The target is a protein containing a blue (type 1) copper domain, from an Anaerolineae bacterium.

Target sequence: MMLNRRELLAMIGIGVGGLVTGCGTSREPNYTVVIRNAAVFDPATLVVPVGSVVAWHNRADRVHTITADPAQAQLPARVILPPGVTPFDSGNVFAGERWVYRFETPGTYVYFCRYHELDEMLGAITVVA

Starting sequence of the 67-residue minibinder: SPGYPEIDYDEFVEAVLDDDDDDDDNDDATIAAKMARAIATAREHPGLNDAQIVTIIILIHRRLVRA

Predicted structure:
């Protein structure tokens, strides 16, 4: 069985993007949050599909954290995690560094910076199925 | 003499949640969809800053989970 020239060219032409399936290259960020000198997460809110990878880039000149852990909060009621999600904490994200997290459970997450919790340095991400 | 605009969080939360059919289907996926809509609504409001928006999200989530 032989493919005609048109079918071969169509395969090559369609192959410009190749199989344009976003084939599971894991850990590449889909979204970015910038930490700024005003001690804010920018944007402070996101809506992302399940499986999204979010990167926090610290463009401030101070250390910050991304902490979604009620046990580490002075005001634990502000922290929100979907049921069954393990609390997380980036640890120290120094100036110029980044931290990434993959959101695999739908629901709403509210997180904070441990050094600026009482200054309301908060972020919220809603993960939709 | 008006200073900064005042935001009534309770009124805003009620407006976002108003007219939803909240009969008894607030499973986790439904809550997430309602929260995504709440975020979109809050972002369109010109008088809200980021801390106020996150506060509204917390308040709305509390209402949806307690329902």
């Amino acid at each position: 069985m032989m493919l005609n020239r048109r079918e071969l060219l169509a395969m090559i032409g369609i192959g410009v993007g190749g199989l344009v399936t976003g084939c599971g290259t894991s850990r590449e960020p889909n979204y970015t949050v910038v930490i700024r000198n005003a001690a804010v997460f920018d944007p402070a809110t996101l809506v992302v599909p399940v499986g999204s990878v979010v990167a926090w880039h610290n463009r401030a000149d101070r250390v910050h954290t991304i902490t979604a852990d009620p046990a580490q909060a002075q005001l634990p009621a502000r922290v929100i995690l979907p049921p069954g999600v393990t609390p997380f904490d980036s640890g120290n994200v120094f100036a110029g560094e980044r931290w990434v997290y993959r959101f695999e459970t739908p629901g709403t997450y509210v997180y904070f910076c441990r050094y600026h919790e009482l200054d309301e340095m908060l972020g919220a991400i809603t993960v939709v199925a | 003499s008006p200073g900064y605009p005042e935001i009534d969080y309770d009124e805003f939360v009620e407006a976002v949640l108003d007219d939803d059919d909240d009969d008894d289907d607030n499973d986790d996926a439904t809550i997430a969809a309602k929260m995504a809509r709440a975020i979109a609504t809050a972002r369109e409001h010109p008088g809200l800053n980021d801390a106020q928006i996150v506060t509204i999200i917390i308040l709305i989530h509390r209402r949806l989970v307690r329902a």

The site is a largely uncharged face of target strands, including Thr45, Val47, Val110, Ala124 and Thr126, bordered by loops and a helical stretch at Ala77 and Arg78. The binder lays its second and third helices against it. All structures and binding effects here are predictions, and none is measured. Each variant is compared with the parent sequence, the best design up to that point.

## Position 4

Y4D replaces a binder loop tyrosine that has no steady target contact. What does it do to predicted affinity? Nothing meaningful. Asp4 makes no lasting contact either, and the parent stays.

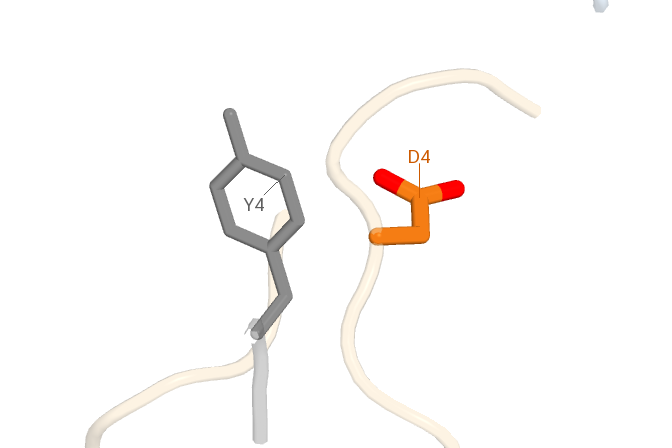
Y4D with the old binder overlaid on the new pose and no target residue in range; close-ups show old side chains in gray, new ones in orange and target residues in blue. The close-ups each come from a single predicted structure, whose polar contacts are dashed; the description keeps to bonds found in a majority of the models.

## Position 35

M35L changes a helix 2 methionine that rests on the target's Thr126. What happens to the modelled interaction? It loosens, and the binder has no reliable placement. Shorter, branched leucine may fit this strand less well than flexible methionine.

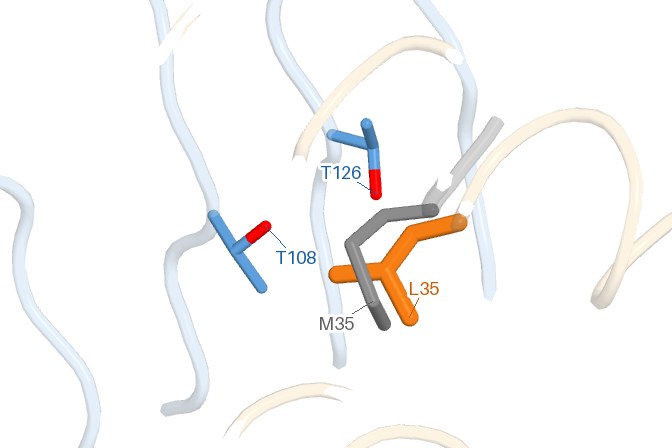
M35L beside the target's Thr108 and Thr126.

## Positions 39, 43 and 54

I39Y, R43K and V54I come together. The binder's Ile39 lies against target Thr45 and Val47, Arg43 hydrogen-bonds to Thr45, and Val54 covers Leu122, Gly123 and Ala124. Do they compromise predicted binding? Yes, severely, leaving the pose uncertain. Added bulk or the loss of arginine's hydrogen-bonding geometry could be responsible.

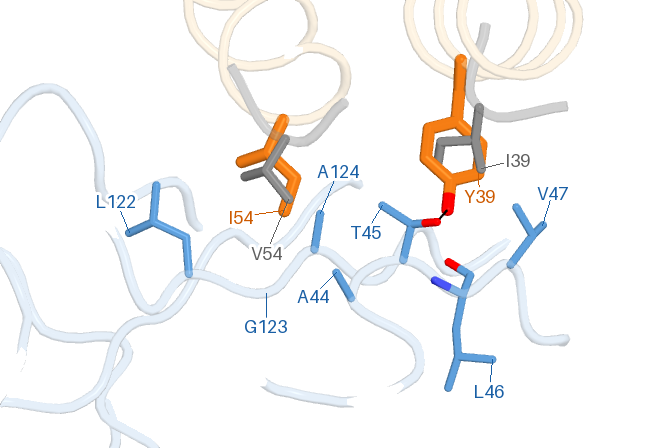
I39Y and V54I near target residues including Thr45, Val47 and Leu122.

## Position 39

I39L alone alters the side chain lying on target Thr45 and Val47. What does it do to computed affinity? It lowers it, and no dependable pose emerges. Leucine matches isoleucine in size, so the position of the branch probably matters.

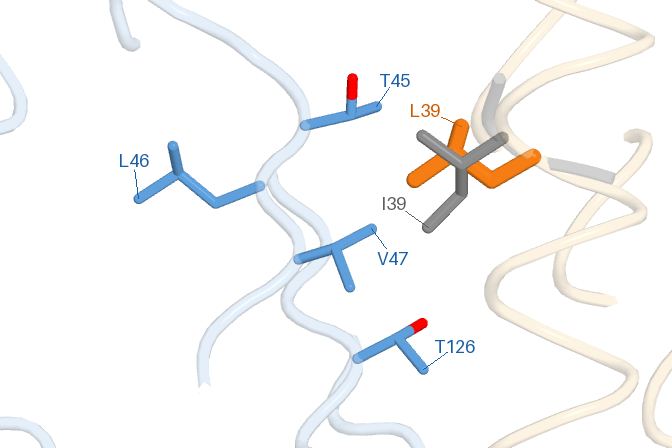
I39L with the target's Thr45, Leu46, Val47 and Thr126.

## Position 60

I60T puts a small polar residue into helix 3, where Ile60 has no stable contact with the target. How does the predicted interaction respond? It tightens, and I60T joins the parent sequence. Thr60 also stays off the target, so the contacts do not explain the gain.

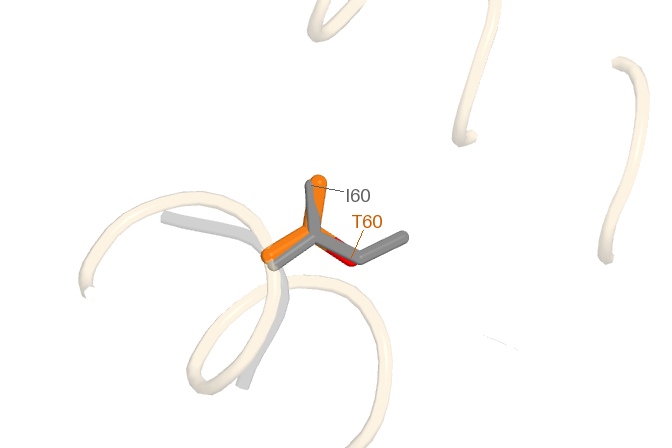
I60T, with no target residue near enough to draw.

## Position 54

V54M lengthens the binder side chain over target Leu122, Gly123 and Ala124. Does it compromise modelled binding? Yes, badly, with no trustworthy pose. Glycine and alanine let a helix approach closely, and methionine may be too long to permit that.

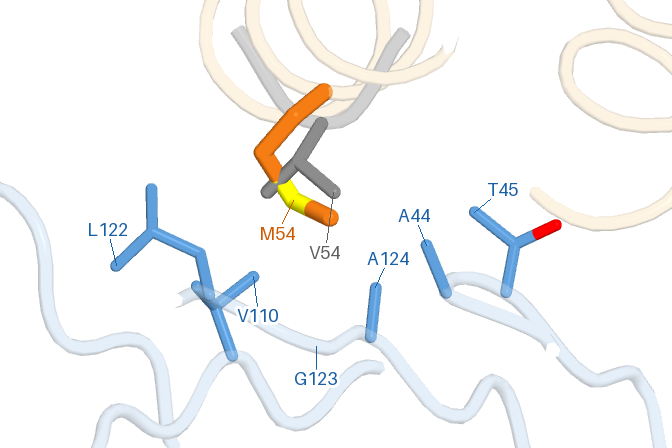
V54M facing target residues including Leu122, Gly123 and Ala124.

## Position 32

A32L enlarges a helix 2 alanine that grazes target Gly107, Thr126, Val127 and Val128. What does it do to expected affinity? It lowers it sharply, and the binder's placement becomes doubtful. Alanine's light contact probably reflects a gap too narrow for leucine.

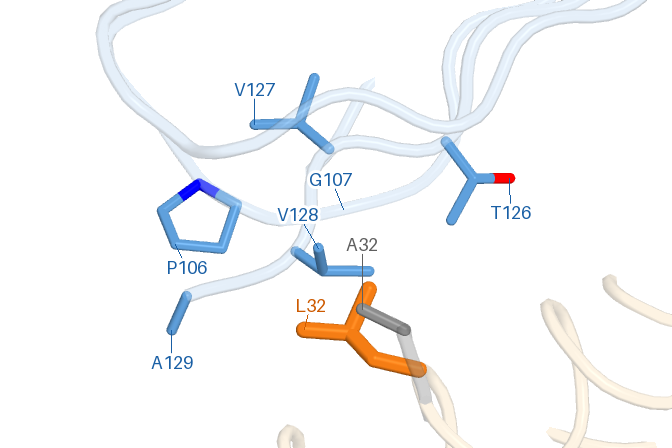
A32L near the target's Gly107 and Thr126 through Val128.

## Positions 50 and 54

D50Y and V54I change Asp50, which leans on target Ala44, and Val54, over Leu122 through Ala124. What becomes of the predicted interaction? It loosens greatly.

Tyr50 touches target Val40, Ala44 and Leu122 and hydrogen-bonds to the Leu122 backbone, while Ile54 retains valine's partners. However, binder Met35 loses Thr126 and Ala51 loses Glu120. The extra bulk may shift the whole binder, trading established contacts for local ones.

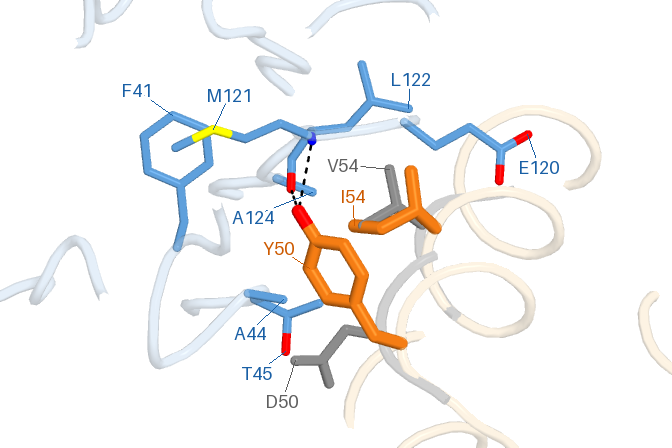
D50Y and V54I among target residues including Ala44, Leu122 and Ala124.

## Positions 54 and 58

V54Y and I58Q replace Val54, on target Leu122 through Ala124, and Ile58, on Arg78, Ile80 and Val110. Do they compromise computed binding? Yes, heavily, and no convincing pose remains. Tyrosine may crowd the strand, and polar glutamine may suit the greasy patch poorly, though the two effects cannot be separated.

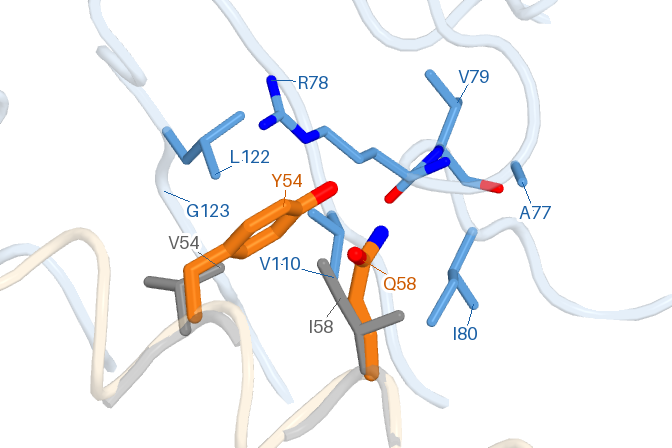
V54Y and I58Q overlaid on the earlier design's pose, near target Arg78, Ile80, Val110 and Leu122.

## Positions 4 and 55

Y4D returns with T55R in helix 3, and neither original residue touches the target steadily. What do they do to predicted affinity? They raise it, and both are carried forward.

Arg55 forms a salt bridge with the target's Glu120, while Asp4 remains out of contact. Since Y4D alone made little difference earlier, the new charge pair is the likely cause.

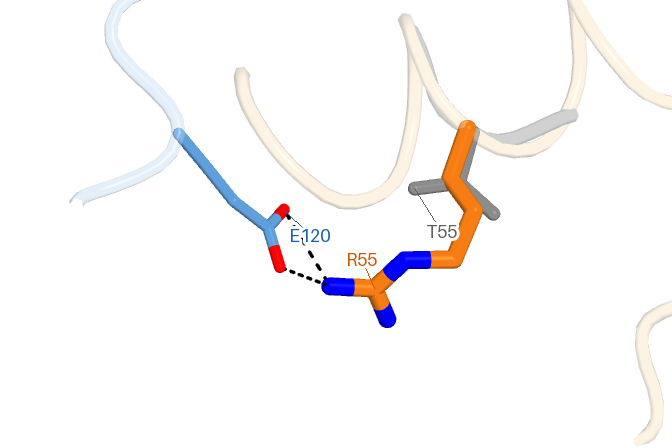
T55R and the target's Glu120, with the old binder overlaid on the new pose.

## Positions 29, 43 and 54

A29T, R43Q and V54M alter Ala29, which has no regular target partner, Arg43, hydrogen-bonded to Thr45, and Val54, now on Leu122 and Ala124. How does the modelled interaction fare? It loosens drastically, without a reliable pose. V54M was damaging alone and may suffice here, leaving the other mutations' effects unknown.

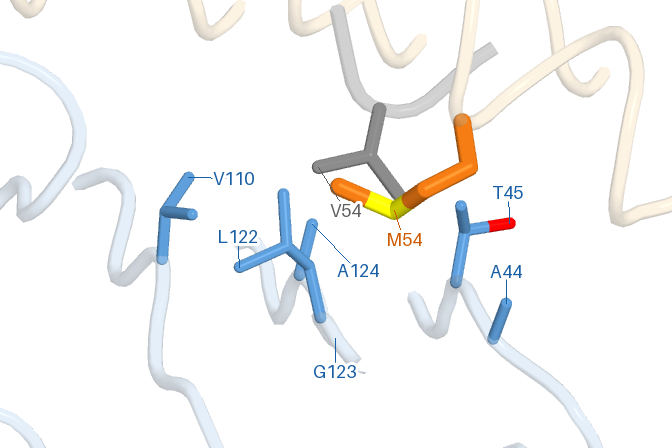
V54M near target residues including Val110, Leu122 and Ala124.

## Positions 18, 53 and 58

D18Y, I53V and I58L change a loop aspartate off the interface, Ile53, which brushes target Thr45, and Ile58, on Arg78, Ile80 and Val110. Do they compromise expected binding? Yes, by a wide margin.

Tyr18 stays off the target and Val53 still brushes Thr45. Leu58 keeps Ile80 and Val110 but loses Arg78, which may contribute, although no mutation is isolated.

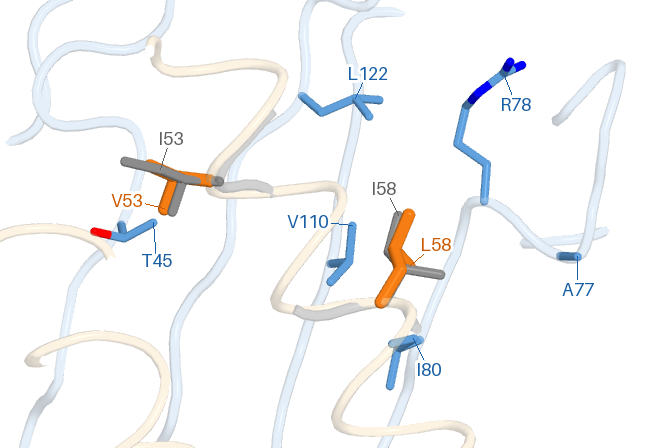
I53V and I58L with target residues including Thr45, Arg78, Ile80 and Val110.

## Positions 18, 58 and 62

D18A, I58F and R62E replace the same loop aspartate, Ile58 on target Arg78, Ile80 and Val110, and Arg62, now only skimming Ala77. What do they do to computed affinity? They lower it steeply, and the pose is unresolved. Phenylalanine may overfill isoleucine's space, but the charge changes could also matter.

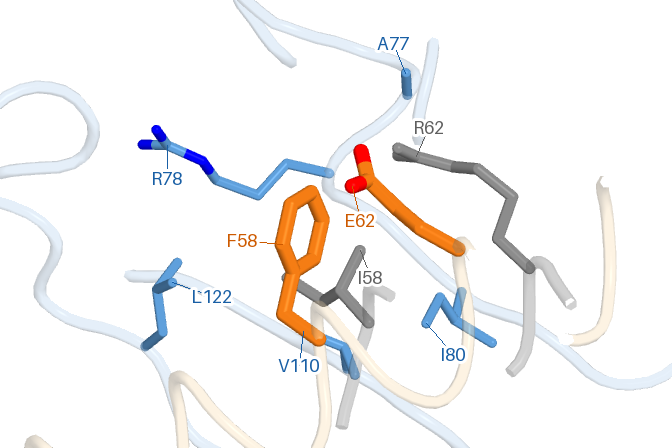
I58F and R62E near target residues including Ala77, Arg78 and Ile80.

## Positions 37, 44 and 54

R37K, E44A and V54P change two helix 2 residues without steady target contacts, plus Val54, on Leu122 and Ala124. What happens to the predicted interaction? It loosens markedly.

Lys37 and Ala44 of the binder remain unengaged. Pro54 adds target Ala44, Thr45 and Gly123, and binder Asp50 and Ile53 gain contacts nearby. Yet Met35 loses Thr126, Ala36 loses Val47 and Ile58 loses Ile80. Proline, which lacks a backbone hydrogen-bond donor, may distort helix 3 and tilt the binder.

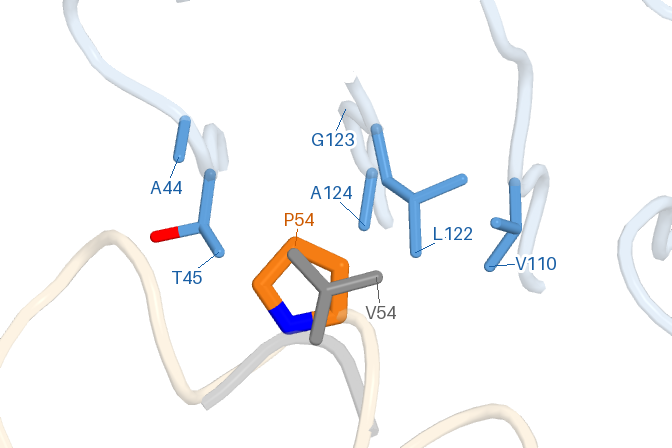
V54P against target residues including Ala44, Thr45 and Leu122 through Ala124.

## Positions 28, 44 and 57

D28E, E44D and I57R alter Asp28, on target Pro83, Glu44, off the interface, and Ile57, lightly touching Thr108, Val110 and Ala124. Do they compromise modelled binding? Yes, severely, and the binder cannot be placed with confidence. Burying arginine's charge against uncharged strands is a plausible cause, though it is not tested alone.

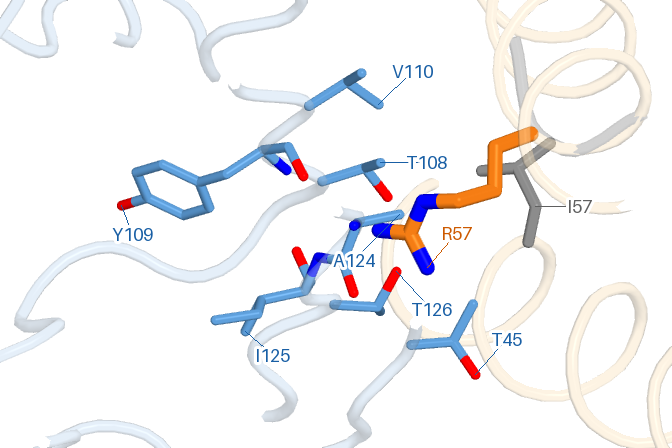
I57R overlaid on the earlier design's pose, near target Thr108, Val110 and Ala124.

## Positions 7, 41 and 51

I7V, T41M and A51K change Ile7 and Thr41, neither in steady target contact, and Ala51, which just reaches Glu120. What do they do to predicted affinity? They raise it, and all three enter the parent sequence.

Lys51 hydrogen-bonds to the backbone of target Asp119 and lies against Glu120. A long, positive side chain plausibly suits this acidic loop. Val7 and Met41 stay out of contact, but indirect contributions remain possible.

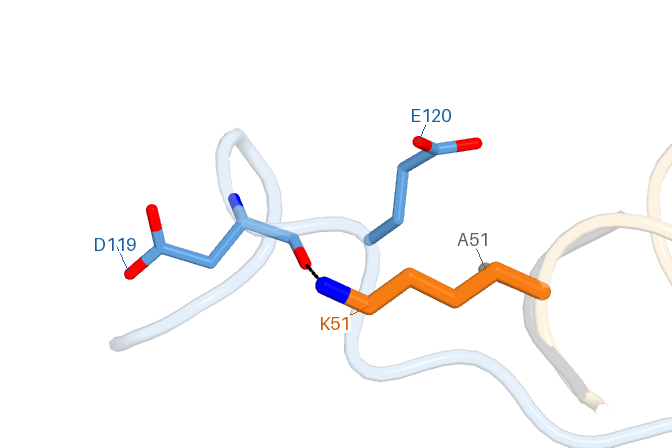
A51K beside the target's Asp119 and Glu120.

## Position 1

S1G trims the binder's first residue, which has no lasting target contact. How does the computed interaction change? It holds about level, so the parent stays. Gly1 is also unengaged, and although binder Arg43 loses its hydrogen bond to the Thr45 backbone, no clear penalty follows.

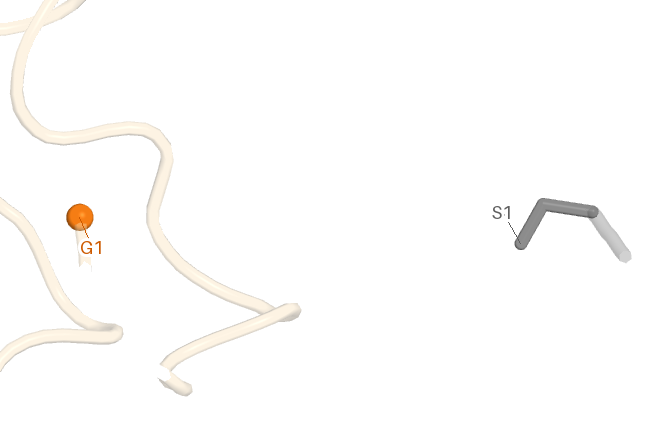
S1G with the old binder overlaid on the new pose and no target residue in range.

## What the target wants

The best design carries Y4D, I7V, T41M, A51K, T55R and I60T. Its predicted binding is far better than the starting design's, and its interface is modelled with confidence.

Final sequence: SPGDPEVDYDEFVEAVLDDDDDDDDNDDATIAAKMARAIAMAREHPGLNDKQIVRIIILTHRRLVRA

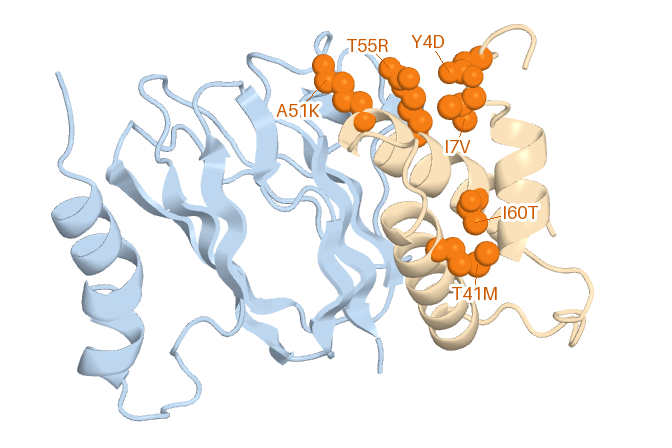
The final complex, with the target in pale blue, the binder in pale orange and side chains that differ from the start as orange spheres.

The predictions favor a closely fitted hydrophobic center. On binder helix 2, that means flexible Met35 on target Thr108 and Thr126, Ala36 and beta-branched Ile39 on Val47, and a small residue at position 32. On helix 3, it means compact Val54 on Leu122, Ile57 on Thr45 and Ala124, and Ile58 on Arg78 and Val110, though positions 57 and 58 are changed only in combinations.

At the rim, the predictions favor long, positive side chains at binder positions 51 and 55, facing the target's Asp119 and Glu120. The final model also keeps binder Arg43 hydrogen-bonded to the Thr45 backbone, Asp28 on Pro83, Asp50 on Ala44, and His61 on Ile80 and Thr108. Threonine is preferred to isoleucine at position 60, for reasons the contacts leave open.

The predictions argue against extra bulk at positions 32 and 54 and against leucine at 35 or 39. Less directly, they discourage proline or buried charge in the center, and new local contacts that come at the cost of established ones elsewhere.